Mutations in a nanobody designed against WbuC

The target is WbuC from Enterobacteriaceae, possibly a single domain of the protein. Its site comprises helical stretches from near both ends of the chain, with adjoining loops and strands.

Target sequence: MKVSFVSQDDFENLIQEAFASVRLRSHLLLHESPNDAVQRIMIGLVKGTYIPPHFHEFQHQWEHFHVFQGEVELMLFDSNGCLNKKVILGGQSKNIIAQISPLTPHTLVCRSPTAVIMEIKEGPFDEKCAKVIPSWSYSEDYSILSRDRIIAMMGQLSIGDRFSL

Starting nanobody: EVQLVESGGGLVQAGGSLRLFCAASGFTSSGSRAAWLRQAPGKRREWVALITSDEDDSYADSVKDRFTISRDNAKNTVSLQMNSLKPEDTAIYFCARSLEDGRLLWGQGTQVTVSS

Predicted structure:
Amino acid sequence: MKVSFVSQDDFENLIQEAFASVRLRSHLLLHESPNDAVQRIMIGLVKGTYIPPHFHEFQHQWEHFHVFQGEVELMLFDSNGCLNKKVILGGQSKNIIAQISPLTPHTLVCRSPTAVIMEIKEGPFDEKCAKVIPSWSYSEDYSILSRDRIIAMMGQLSIGDRFSL
Amino acid sequence: EVQLVESGGGLVQAGGSLRLFCAASGFTSSGSRAAWLRQAPGKRREWVALITSDEDDSYADSVKDRFTISRDNAKNTVSLQMNSLKPEDTAIYFCARSLEDGRLLWGQGTQVTVSS
């Protein structure tokens, strides 16, 4: 049986990779195969990364987020794209872990300069059915300028506001 | 050649202020991200401030409300205003920039020493 470790050096590498990436985030997979029953993903985030609001359509596709460093904001939306809840995770906040049911549109926003989180979800992973981007969400294919405008808009949303530029 | 050079470090008494500068050459500052990091002896690097290409700034809890990151595109510089300094702010401070082409640049660091 093989033992593997994740250290503070791995967190530093994740953050450096995220800072250098176009998408301002990076991933370290702790599972060996998409077929693993439990998918475990370390994620480095840099302020300005844009994760499109999305949901998972199948009943077994819960998600678990655990904040190891920094501070992120979890945003939950209704099916029409109106913000119905936002919660700070990590940092000075009382909440460190969030678990999200399937069919729940959500995203994470990096609030600190950098963050390190872990995502845990039930496998197997199938890229064709992994997640759904609602029609009111914006794709990540926008230019860097458009991405920064979307992130600025997200910072201004209040409960009840529609996710819209 | 693209280079980052930090300046403005030095010795200051607790409660004092310093302003660090990070000068860049060989690229435009628009469309890039900038950050300040620090490393105290025997400790891990800490990302203390970051400013996006859209001028959205953020700070580590340890320096929030005391430090301000800013950018001067005319001078192609990024600065860190450090107020109400404490002995625990003593560290080597590094500037980092990420370029639009994906290159990651680091400065060599500038020493800040806060005496009690």

Numbering is sequential along each chain, not by an antibody scheme. All structures and binding effects are computed, not measured, and may be mistaken. At the start, binder residues from CDR1, CDR2, CDR3 and the framework surround target F19, while CDR2 also reaches target K47, P113 and D148. Each round mutates the best design so far and is compared with it.

The first round tests S98Y in CDR3, where the serine lies against target F19 and hydrogen-bonds to its backbone. The mutant is predicted to bind far less avidly than the starting design. No reliable complex emerges, perhaps because a rigid ring cannot fit where the serine makes its bond.

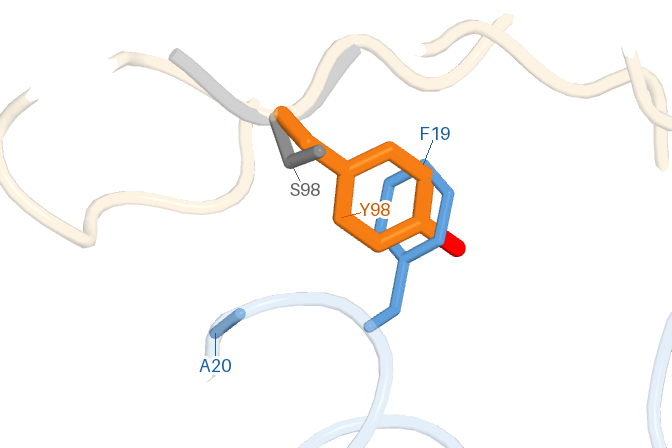
S98Y overlaid on the earlier pose near target F19 and A20, with the old side chain gray, the new one orange and target residues blue. The close-ups each come from a single predicted structure, whose polar contacts are dashed; a bond that most other predictions lack is treated as absent in the text.

Next comes S53K/D56W in CDR2. Binder S53 hydrogen-bonds to target D148, and binder D56 forms a salt bridge with target K47. The predicted binding call is a loss. The lysine only grazes target D148, while the tryptophan rests on target D148 and A152. Binder W47 gains a hydrogen bond to target E12, but binder L50 leaves target P113. Either mutation could be responsible.

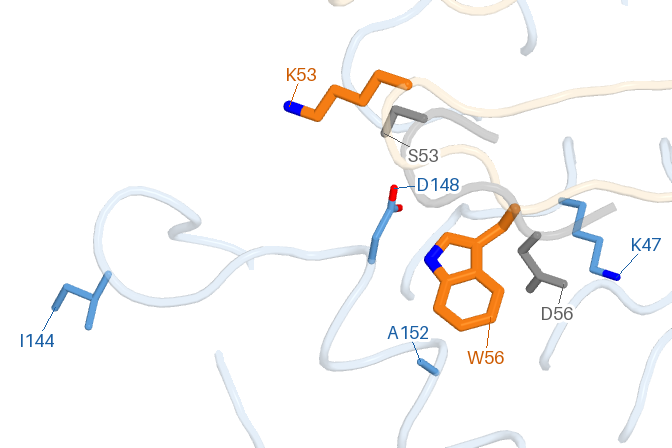
S53K/D56W with target K47, I144, D148 and A152.

Round three replaces the same salt-bridging aspartate through D56L alone. Given this mutation, the binder is expected to bind better. The leucine lies against target D148 and I151, and binder W47 and T52 gain hydrogen bonds to target E12 and D148, respectively. Nonpolar contact, with one less negative charge near target D148, plausibly outweighs the salt bridge. D56L is carried forward.

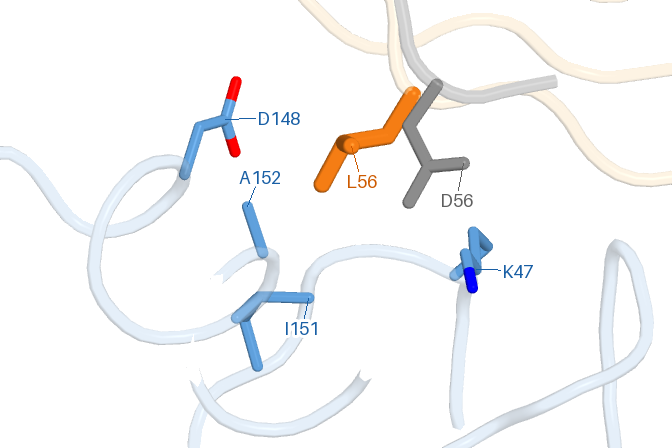
D56L with target K47, D148, I151 and A152.

L56E/S58A alters that leucine and a CDR2 serine that touches target K47 and P113. The mutant is predicted to bind much less avidly than the best design so far. The glutamate merely brushes target K47 and A152, while the alanine keeps the serine's contacts and adds target S112. Trading the leucine's packing for an acid may be costly, though the missing hydroxyl could also matter.

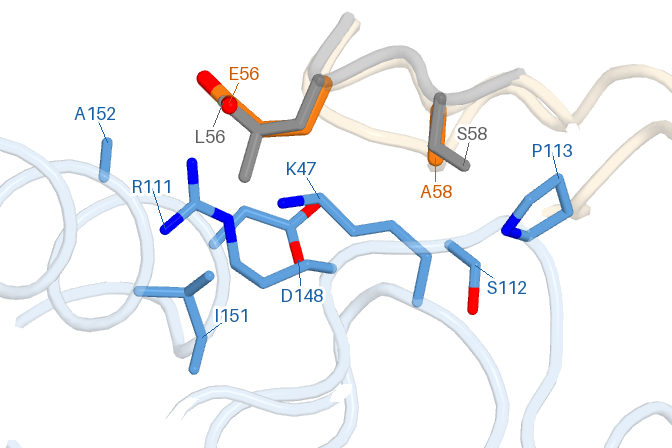
L56E/S58A with target K47, S112, P113, D148 and I151.

S58D/L104Y changes the same serine and a CDR3 leucine that rests on target F19. The computed call is a large loss. The aspartate hydrogen-bonds to target T114 and the tyrosine touches target F19 and A20, but the pose shifts. Binder R44 loses its contact with target Q8 and its salt bridge with target D9, and binder W47 loses its bond to target E12. The local gains apparently fail to repay these framework losses.

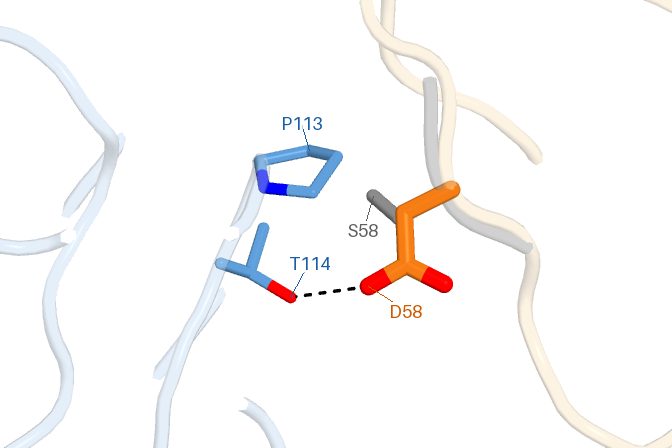
S58D with target P113 and T114, the earlier binder overlaid on the new pose.

In S53V/S98F, binder S53 by now only skims target D148, while binder S98 bonds to the target F19 backbone. With these mutations, binding is expected to be far worse. The complex cannot be modelled with confidence. A ring at position 98 is again suspect, although the valine's effect is not separated.

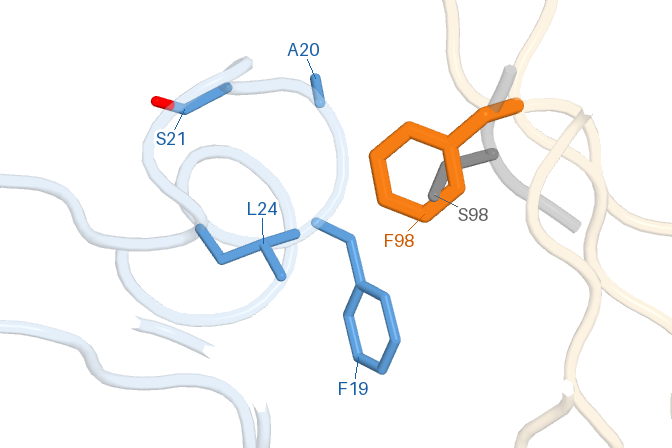
S98F with target F19, A20, S21 and L24.

T52D/S58A replaces a CDR2 threonine that hydrogen-bonds to target D148, along with the serine beside target K47 and P113. The mutant should, by prediction, bind far less avidly. The alanine retains both contacts, but the aspartate puts a negative charge near target D148, and binder L50 loses touch with target V46. Repulsion is a likely contributor, though S58A, never tested alone, features in a second large loss here.

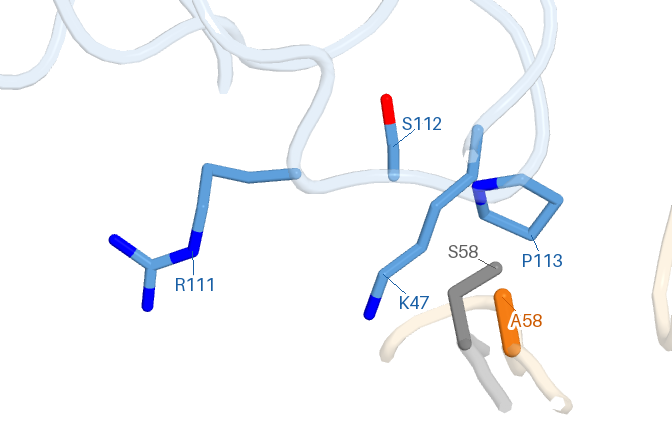
S58A with target K47, R111, S112 and P113.

Round eight introduces A35V/D57Y/E100I. Binder A35 in CDR1 contacts target F19, binder D57 in CDR2 grazes target K47, and binder E100 in CDR3 has no consistent partner. The predicted call is a large loss. No dependable pose results. Valine might crowd target F19, but the three effects cannot be separated.

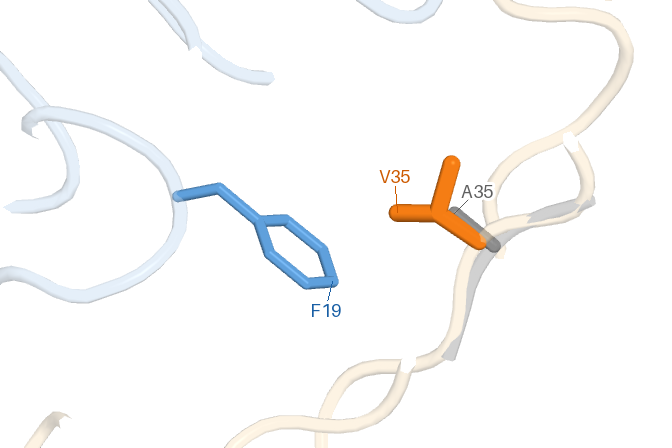
A35V overlaid on the earlier pose beside target F19.

L50R changes a CDR2 leucine that contacts target F19, V46 and P113. Given this mutation, the binder is expected to bind much worse. It finds no convincing placement, probably because a long, charged side chain is ill suited to these nonpolar neighbors.

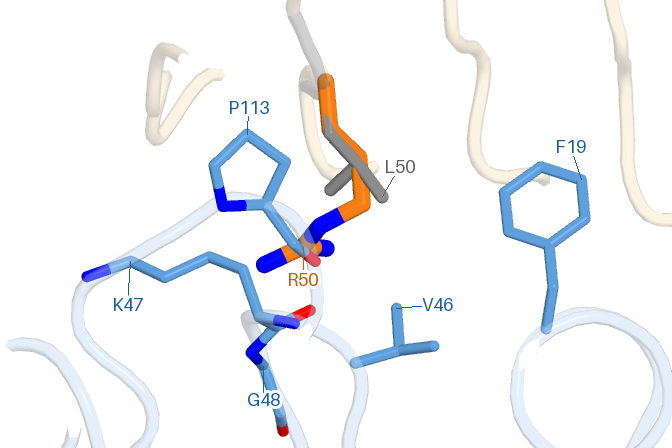
L50R overlaid on the earlier pose with target F19, V46, K47 and P113.

A96D/S98L/L104I alters three CDR3 residues around target F19: the alanine brushes it, the serine bonds to its backbone and the leucine rests against it. The mutant is predicted to bind far less avidly than the best design so far. Its pose is unresolved. An acid beside the aromatic ring and the missing hydrogen-bond donor are both plausible causes.

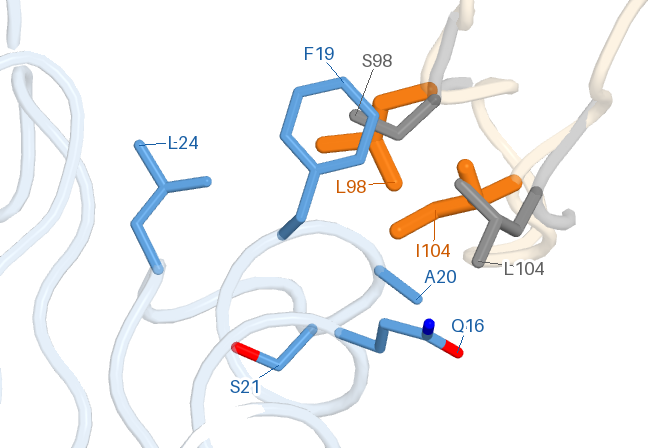
S98L/L104I overlaid on the earlier pose with target Q16, F19, A20 and L24.

A35S/S98A/E100Q changes two binder residues touching target F19 and the glutamate that lacks a steady contact. The computed call is a large loss. Again there is no trustworthy complex. Since these mutations add little bulk, lost bonding at position 98 or added polarity at position 35 seems likelier than crowding.

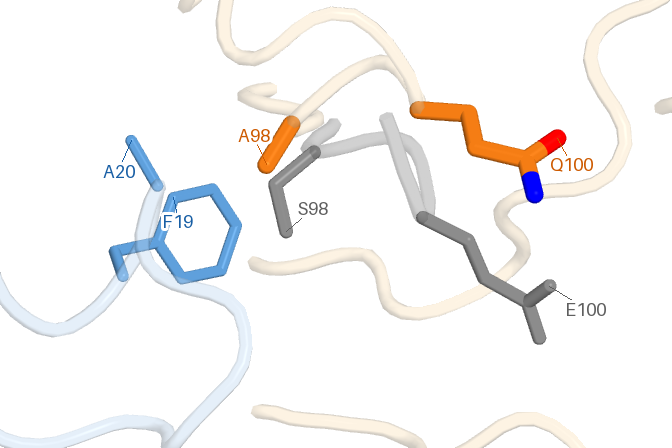
S98A/E100Q overlaid on the earlier pose with target F19 and A20.

S53T/L56Y/S58Y lies wholly in CDR2. Binder S53 grazes target D148, binder L56 contacts target D148 and I151, and binder S58 contacts target K47 and P113. With these changes, binding is expected to be far worse. The threonine has no steady partner, Y56 keeps only target D148, Y58 keeps only target K47, and binder W47 loses its bond to target E12. The rings seem to fit this surface less closely than the smaller side chains.

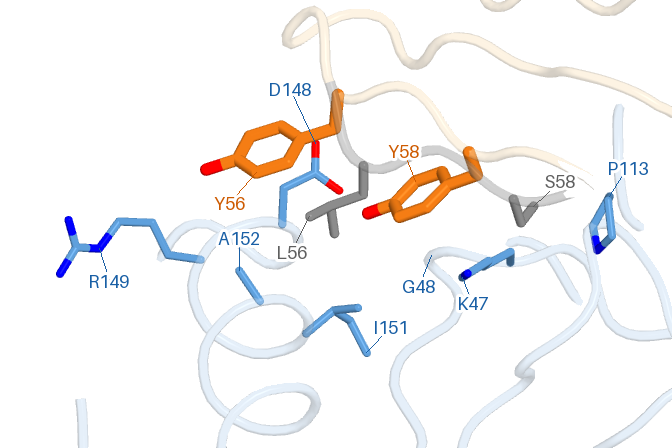
L56Y/S58Y with target K47, P113, D148 and I151.

T52G/S53Y/S98D replaces the threonine bonded to target D148, the serine skimming it and the serine bonded to target F19. The mutant is predicted to bind much less avidly. No credible pose remains. Two hydrogen-bonding hydroxyls are removed together, and aspartate would be a poor partner for backbone carbonyls, but no single cause is established.

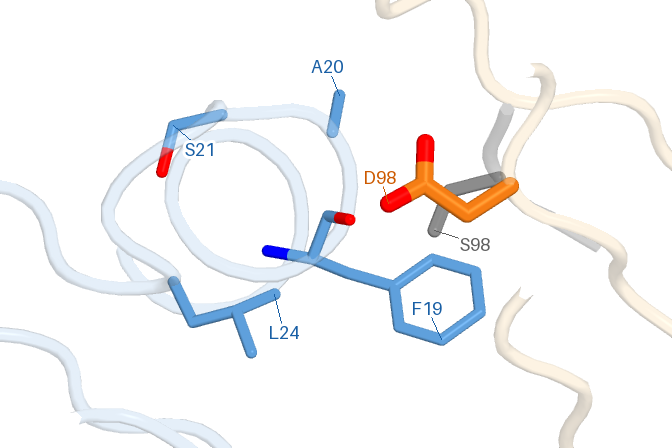
S98D overlaid on the earlier pose with target F19, A20, S21 and L24.

A96Y/S98L changes the alanine at the edge of target F19 and the serine bonded to its backbone. The predicted call is a large loss. The binder has no reliable placement, possibly because the tyrosine crowds the target and the leucine side chain cannot hydrogen-bond.

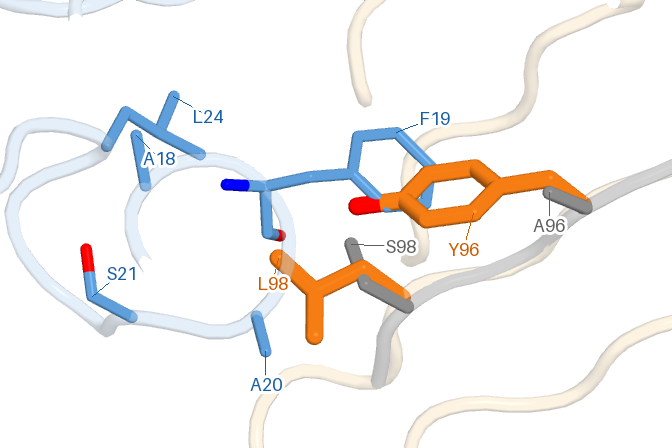
A96Y/S98L overlaid on the earlier pose with target A18, F19, A20 and S21.

A34N/E55G changes a CDR1 alanine that brushes target F19 and a CDR2 glutamate with no steady target contact. Given this pair, the binder is expected to bind better. The asparagine still only brushes target F19 and the glycine has no consistent partner, so the contacts do not explain the gain. Both mutations are carried forward with D56L.

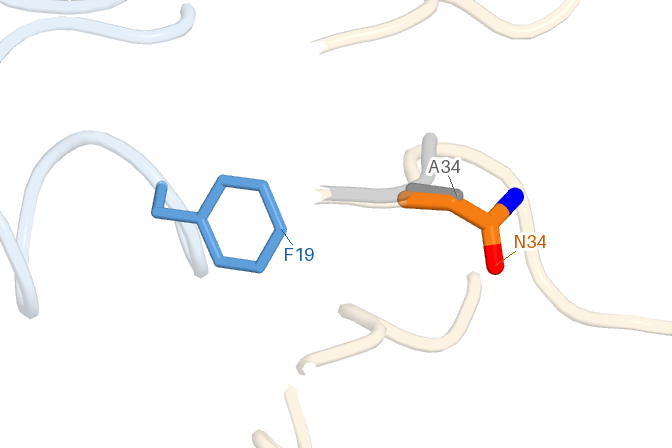
A34N beside target F19.

The next round tests R33I/T52L. Binder R33 in CDR1 hydrogen-bonds to the backbone of target F19 and S21 and contacts target F19 and L24, though it sits near the like-charged target R147. Binder T52 bonds to target D148. The mutant is predicted to bind far less avidly than the best design so far. The isoleucine touches only target F19, and the leucine skims target L24, K47 and G48. Binder L50 and L56 lose target P113 and I151, respectively. The lost hydrogen bonds apparently go uncompensated.

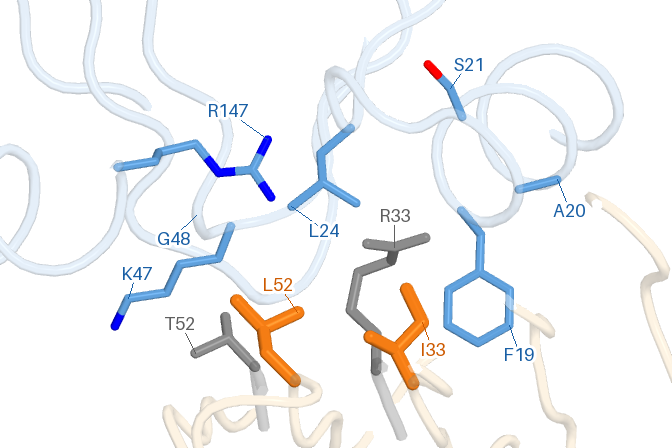
R33I/T52L with target F19, S21, L24, K47, G48 and R147.

R33I/T52L/S98K replaces the same arginine and threonine, plus the serine bonded to target F19. The predicted call is a gain over the best design so far. Binder K98 hydrogen-bonds to the backbone of target F19, A20 and S21 and lies against target F19 and L24. Binder I33 now contacts target L24 and I144, and binder L52 contacts target K47, G48 and D148. Binder R44 adds a salt bridge to target E12 and binder S53 bonds to target D148, although binder A35 and L50 leave target F19 and binder W47 loses its bond to target E12.

Only S98K distinguishes this mutant from the previous one, so it accounts for the reversal in this background. The flexible lysine appears to take over the arginine's backbone bonding, freeing position 33 for nonpolar contact. All three mutations are kept.

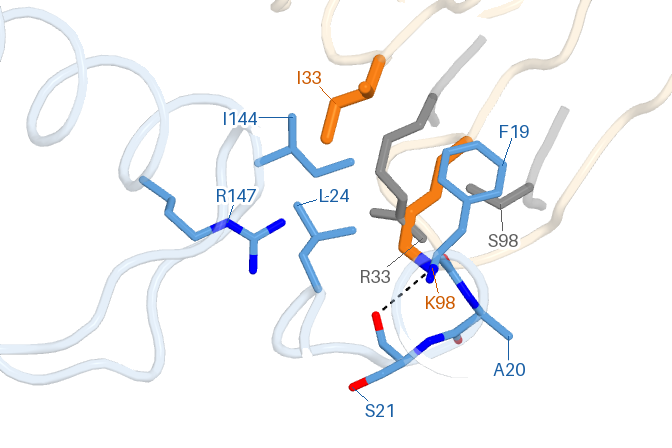
R33I/S98K with target F19, A20, S21, L24, I144 and R147.

The best design overall carries R33I/A34N/T52L/E55G/D56L/S98K. It has a confidently modelled interface and is predicted to bind far better than the start.

Final nanobody: EVQLVESGGGLVQAGGSLRLFCAASGFTSSGSINAWLRQAPGKRREWVALILSDGLDSYADSVKDRFTISRDNAKNTVSLQMNSLKPEDTAIYFCARKLEDGRLLWGQGTQVTVSS

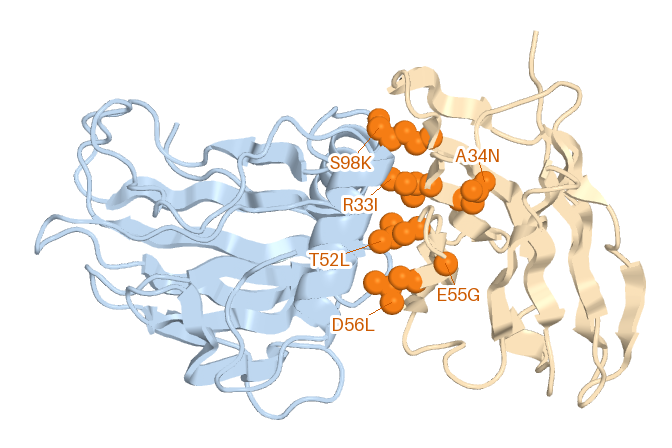
The final complex, with the target pale blue, the binder pale orange and side chains that differ from the start as orange spheres.

The predictions favor a binder that surrounds target F19 and donates hydrogen bonds to the backbone from target F19 to S21. Binder W47, A96, L104 and W106 supply the nonpolar surroundings. The donors are R33 with S98, or, in the best design, K98 alongside I33 and L52; S98K alone is untested. In the framework, binder R44 pairs with the acidic target D9 and E12.

In CDR2, the predictions favor leucine at positions 50 and 56 and serine at 53 and 58. These cover target K47 and P113 and bond to target D148, with L56 finally resting on target K47. They disfavor arginine at 50, tyrosine at 98, and removing the donors at 33 and 52 without a replacement. Less certainly, since the mutations come in combinations, they argue against acids at 52 or 56, rings at 56 or 58, larger residues at 35 or 96, and nonpolar or acidic side chains at 98.